A tryptophan on a β-strand marks this site on a MaoC family dehydratase, with a helix lying nearby. The binder is a 124-residue nanobody.

Target sequence: MPILLRGIDGIRAYAGFHLGKSGWVEIGQPTIDAFAAATDDRDALSVDPDEAARGPYGTTIAQNSLILAMVPPMLHDVFLLEDVGLSRQCGIDRLRFLAPVPVNSCIRLDATLKWARAEIAGLRFTLECTIECDCTDLPALQADISYQVWPLACSGVGRVLAL

Starting nanobody: QVQLVESGGGLVQAGDSLRVSCAGSGFDASSYTMGWFRQAPGKEREFVASIKSSGLKYYADSVRGRFTISRDNAESMMYLQMNSLKPEDTAVYYCAAGQGLWGSLLSAEKVDYWGQGTQVTVSS

Predicted complex (target, then binder):
Amino acid sequence: MPILLRGIDGIRAYAGFHLGKSGWVEIGQPTIDAFAAATDDRDALSVDPDEAARGPYGTTIAQNSLILAMVPPMLHDVFLLEDVGLSRQCGIDRLRFLAPVPVNSCIRLDATLKWARAEIAGLRFTLECTIECDCTDLPALQADISYQVWPLACSGVGRVLAL
Amino acid sequence: QVQLVESGGGLVQAGDSLRVSCAGSGFDASSYTMGWFRQAPGKEREFVASIKSSGLKYYADSVRGRFTISRDNAESMMYLQMNSLKPEDTAVYYCAAGQGLWGSLLSAEKVDYWGQGTQVTVSS
């Protein structure tokens, strides 16, 4: 169950706390191929099984950019925002790709709300994100991902927003 | 009139495999996340696995590596292959469908449609 964070104050109340982990997502070849088709990122180690079999990993691997792109949807398992206006991703810091994600591995997101800081028109908060892979003890990805969020300008009608 | 009908439950021994199925009708499956929940006696209904219409699959920590979810959109079918079953997997398994959900976890309150459930019993 994702944690429900209500309004600017709900986000601020969790500063410094671990938010939780996502479910496990299987990264299959169809997903890798769809990302390649959408982005034209067709690295042979990702989309050419014969080349990848001869390569350093013995099988295809997910593109690093695909693993990063999976973070926003996986955050929906960790927390959801309610009673905020606009939110947007505004930065990624300390991004490291530490281990490959072989095809058919499962990945899981672990997220902590590192800090939240008031801004003139809202709040900026930073998540410490780690992508775990069931294929290794090393994380696939580590990054600090920042968001800006603005308060709901009128109306107290609540709703749930996903990042 | 949406219907979800589970089948394939039964009694098995620990270490065995079992496949449960869910047949759907009365809705456009292509716009739904389909999934499995389970409920053991005296416990809350818990998420097991889900699959997006795109084919992206999600698993609870307790079943990852042992269970495999799949779907056949043309036949409006969903399956859960359960391998290496444990007594802890004993529960009623429910098929579920929900719209507009991002991420892996269908919360029970966000599920639009439930099946009636199929009993899976794993003896030691």

All structures and binding changes here are computed predictions, not laboratory measurements. Numbering runs sequentially along each chain, without an antibody scheme. Mutations are always in the binder, and the parent sequence is the best design so far.

In the starting model, binder K57 and Y59 in CDR2 pair their backbones with target E26 and W24. Framework D61 and R64 form salt bridges with target R108 and D134, while CDR3 meets the target helix at H76 and D77.

Is W102→Y + S104→L + L105→R in CDR3 worth making?

Prediction: Not for binding; little change is expected. L104 trades serine's hydrogen bonds to target D77 for packing against target V25, M70 and P73. R105 forms a salt bridge with that aspartate in place of leucine's packing and backbone bond, and Y102 loosens the contact with target H76. Gains and losses may cancel. The parent sequence stays.

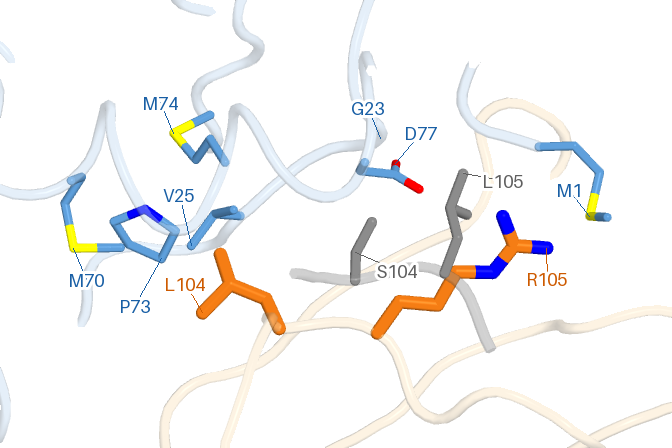
S104→L + L105→R, old side chains in gray and new in orange, with target residues including V25, M70, P73 and D77 in blue. Here and below, any dashes link polar atoms that lie close in one sampled model; the text counts only contacts that most of the models share.

What happens to binding with Y58→M + W102→Y + L105→K?

Prediction: It gets weaker. The original residues rest against target V25, H76 and D77, respectively. The variant cannot be placed reliably, so no single mutation can be blamed, and none is kept.

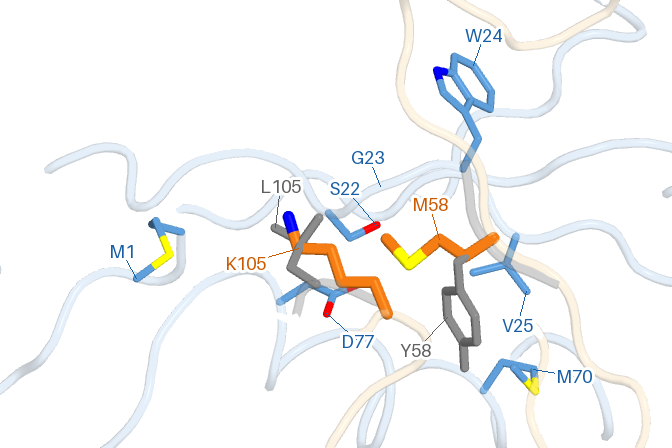
Y58→M + L105→K with target G23, W24, V25 and D77.

Could Y59→R in CDR2 weaken the interaction?

Prediction: Yes, it likely weakens it greatly. Y59 makes a backbone hydrogen bond with target W24, which arginine could in principle keep, yet no dependable complex emerges. This suggests the side chain matters too, and tyrosine stays.

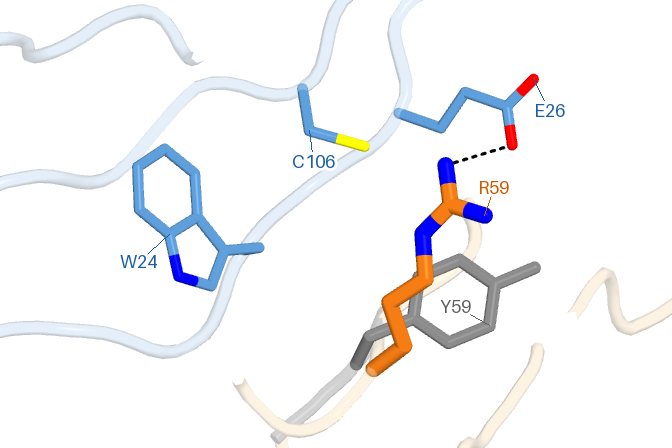
Y59→R with target W24, E26 and C106.

Would K57→R + S107→Y + A108→E be worthwhile?

Prediction: Probably, yes; a gain in binding is expected. In CDR2, R57 keeps lysine's contacts with target E26 and adds a salt bridge. In CDR3, the larger Y107 lies against target M1 and P2, where serine only grazed M1. Binder position 108 makes no lasting contact before or after. This step cannot apportion credit, and all three mutations enter the parent sequence.

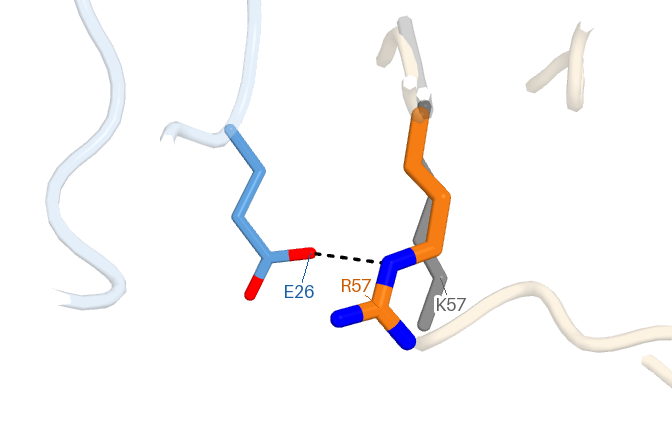
K57→R with target E26.

How does binding respond to Y59→A?

Prediction: It weakens. The backbone bond to target W24 survives, but binder R57 stops packing against target E26. The tyrosine ring may help seat this stretch of CDR2, and it is retained.

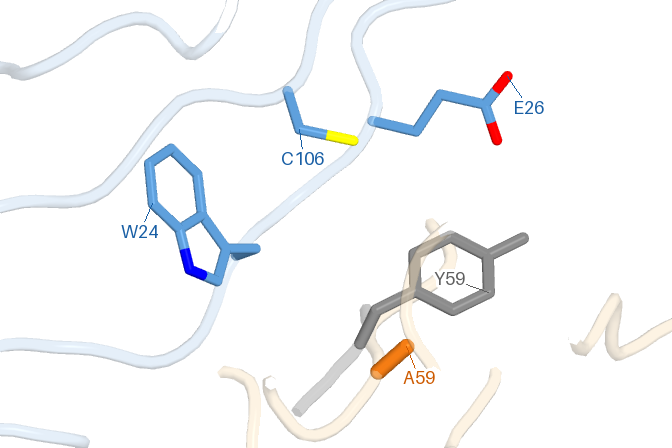
Y59→A with target W24, E26 and C106.

Could W102→N in CDR3 loosen the complex?

Prediction: Unlikely; binding should stay similar. Tryptophan touches target H76 and A162, while asparagine keeps only the histidine contact, so the large ring appears dispensable. The parent sequence is unchanged.

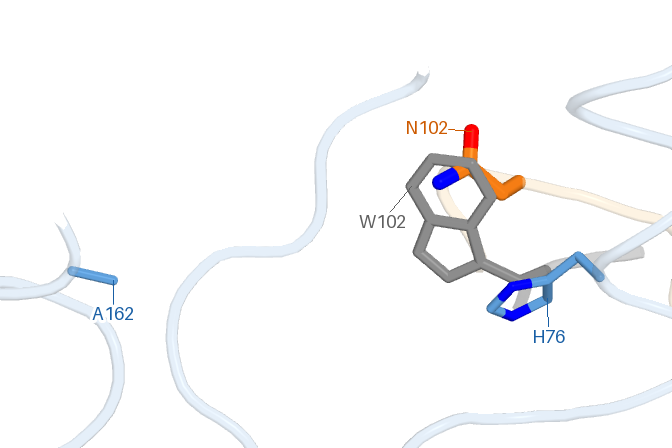
W102→N with target H76 and A162.

Is L56→H in CDR2 worth trying?

Prediction: Probably not; binding is expected to fall sharply. Leucine nestles against target T31 and M70, and the variant has no reliable placement. A polar ring may suit this largely nonpolar spot poorly. The mutation is dropped.

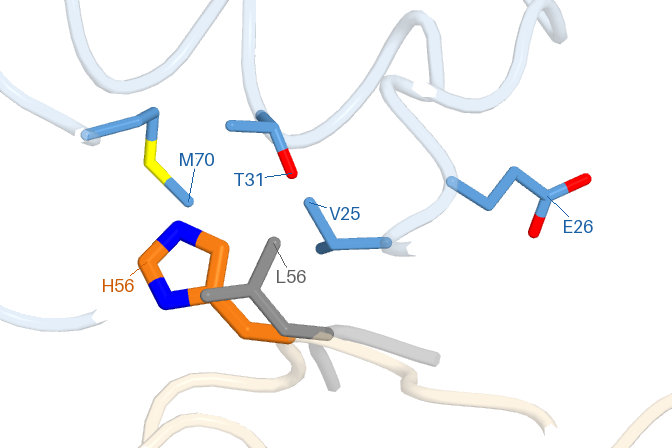
L56→H with target V25, E26, T31 and M70.

What happens if we go with W102→P?

Prediction: Binding improves. Tryptophan's packing against target H76 and A162 gives way to a backbone hydrogen bond with H76. Binder L101 settles against target H76 and L80, and binder S104 exchanges its hydrogen bonds to target D77 for contact with that histidine. Proline restricts the backbone and may favor a better-fitting CDR3 shape. It joins the parent sequence.

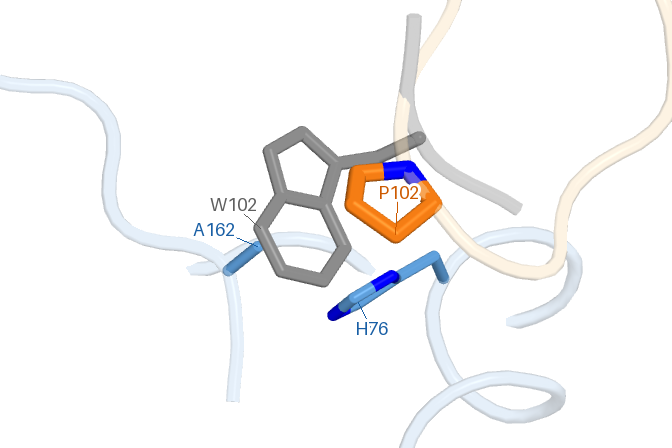
W102→P with target H76 and A162.

Might Y107→F in CDR3 weaken the interaction?

Prediction: Yes, probably by a lot. Phenylalanine still covers target M1 and P2, but the hydrogen bond that tyrosine makes to target D77 in this parent sequence is gone. That points to the hydroxyl, their only chemical difference. Y107 stays.

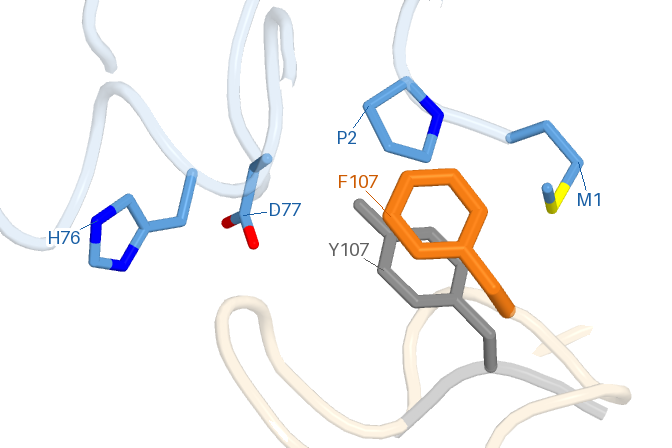
Y107→F with target M1, P2, H76 and D77.

Is Y59→H a worthwhile swap?

Prediction: Probably not; a large loss of binding is expected. Histidine only brushes target W24 and E26, losing the backbone bond, and binder S104 comes away from target H76. An aromatic ring alone seems insufficient to hold the strand pairing, and tyrosine is kept.

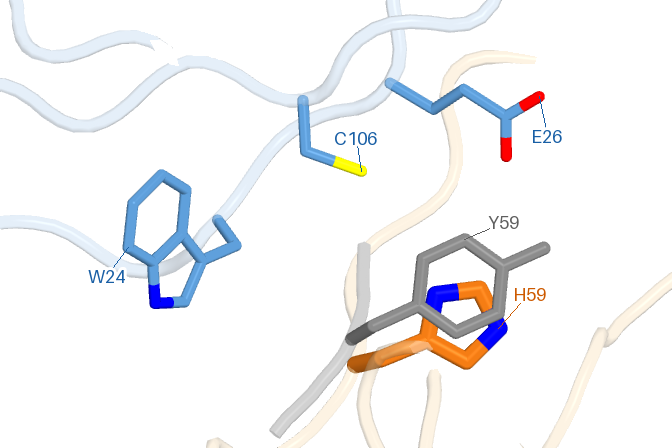
Y59→H with target W24, E26 and C106.

What does R57→K do to binding?

Prediction: Very little; it is roughly unchanged. Lysine loses the salt bridge to target E26 but keeps the backbone bond and packing. The earlier triple mutation therefore probably owed its gain mostly to another member, plausibly Y107. R57 remains in the parent sequence.

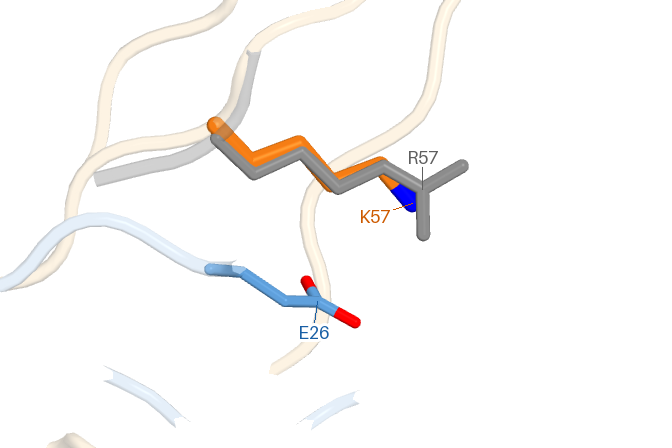
R57→K with target E26.

Could L56→V + Y58→S + G103→Y weaken binding?

Prediction: Yes, it likely does. The smaller CDR2 side chains give up close packing, position 56 against target V25 and M70, and position 58 against target V25. Y103, like glycine, only skims the helix, while binder L101 and P102 lose contacts with target H76. The causes cannot be separated, and the set is discarded.

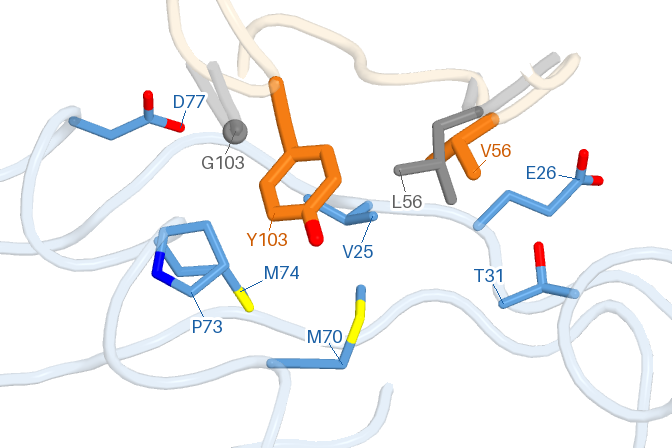
G103→Y + L56→V with target V25, T31, M70, P73 and D77.

Is S104→F in CDR3 worth it?

Prediction: Probably, yes; stronger binding is expected. Serine leaned on target H76, whereas phenylalanine spans target V25, M70, P73 and M74 and makes a backbone hydrogen bond to target D77. Binder Y58 gains contacts with target G23 and W24, although binder L56 and L101 lose packing. Burying this hydrophobic patch probably explains the gain. Leucine reached much of it without a net benefit, but came with other mutations. F104 is carried forward.

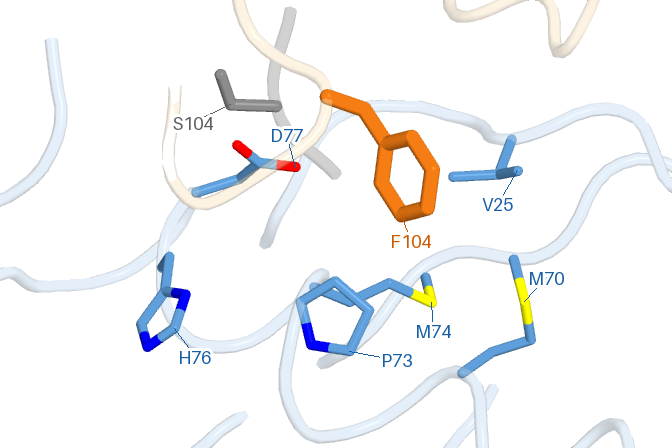
S104→F with target V25, M70, P73, M74 and D77.

What happens to binding with L56→I?

Prediction: It improves, though the contacts do not explain why. Both isomers only graze target V25, E26 and T31. A faint contact with target M70 disappears, as does a hydrogen bond from binder Y58 to target D77. I56 enters the parent sequence.

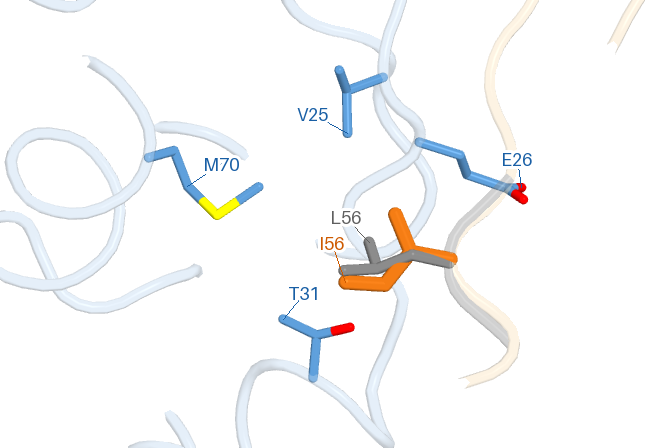
L56→I with target V25, E26, T31 and M70.

Could Y58→Q in CDR2 weaken the interaction?

Prediction: Yes, likely severely. Tyrosine hydrogen-bonds to the backbone of target G23 and lies across target G23, W24, V25 and D77. Glutamine retains only the valine contact, and CDR3 contacts shift. A flexible polar chain apparently cannot replace the broad ring, so Y58 stays.

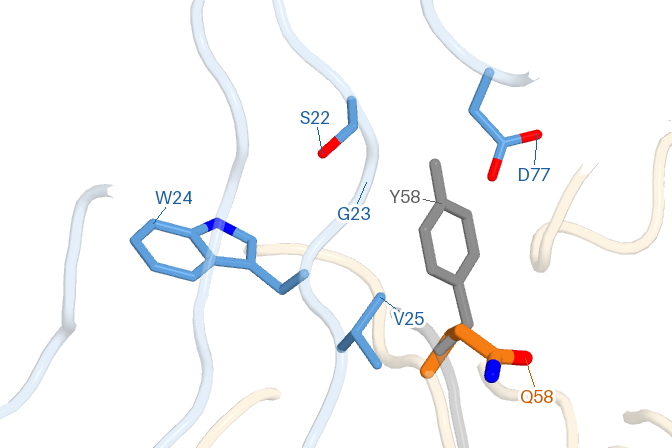
Y58→Q with target G23, W24, V25 and D77.

Would R57→G + Y59→M + G103→R be worth making?

Prediction: Probably not; binding is expected to drop steeply. In the parent sequence, R57 and Y59 pair with target E26 and W24, and G103 sits lightly by the helix. The variant yields no trustworthy complex. Disrupted strand pairing is plausible, but this step isolates no cause and is not kept.

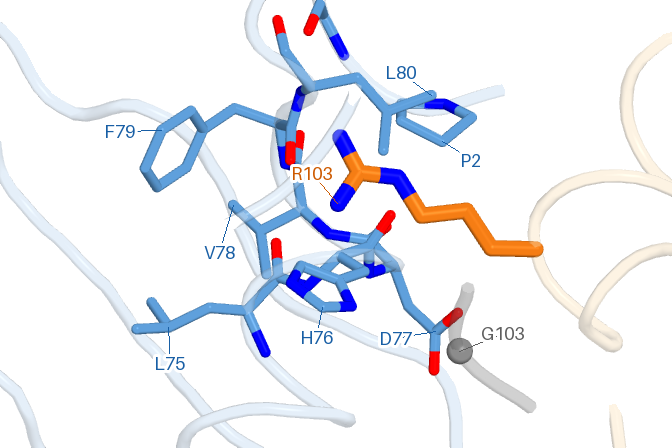
G103→R, with the variant laid onto the parent sequence's pose, near target L75, H76, D77 and L80.

The best design overall carries L56→I + K57→R + W102→P + S104→F + S107→Y + A108→E. It is predicted to bind far better than the starting nanobody, with a confidently modelled interface.

Final sequence: QVQLVESGGGLVQAGDSLRVSCAGSGFDASSYTMGWFRQAPGKEREFVASIKSSGIRYYADSVRGRFTISRDNAESMMYLQMNSLKPEDTAVYYCAAGQGLPGFLLYEEKVDYWGQGTQVTVSS

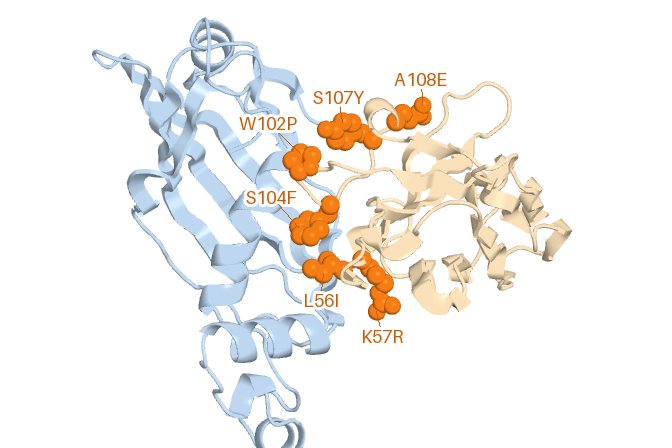
The whole final complex, with the target pale blue, the binder pale orange and side chains that differ from the start as orange spheres.

Along the target strand, the predictions favor backbone pairing from binder positions 57 and 59 to target E26 and W24. Arginine or lysine serves at 57, tyrosine is preferred at 58 and 59, and isoleucine at 56. Framework D61 and R64 keep their salt bridges and contacts with target W24, though neither is tested by mutation.

In CDR3, they favor proline at 102 beside target H76, phenylalanine at 104 on the hydrophobic patch, and tyrosine at 107 against target M1 and P2, although its hydrogen bond to target D77 is absent from the final model. Binder L105 keeps its backbone bond to that aspartate. The predictions argue against histidine at 56, glutamine at 58, arginine, alanine or histidine at 59, and removing the hydroxyl at 107.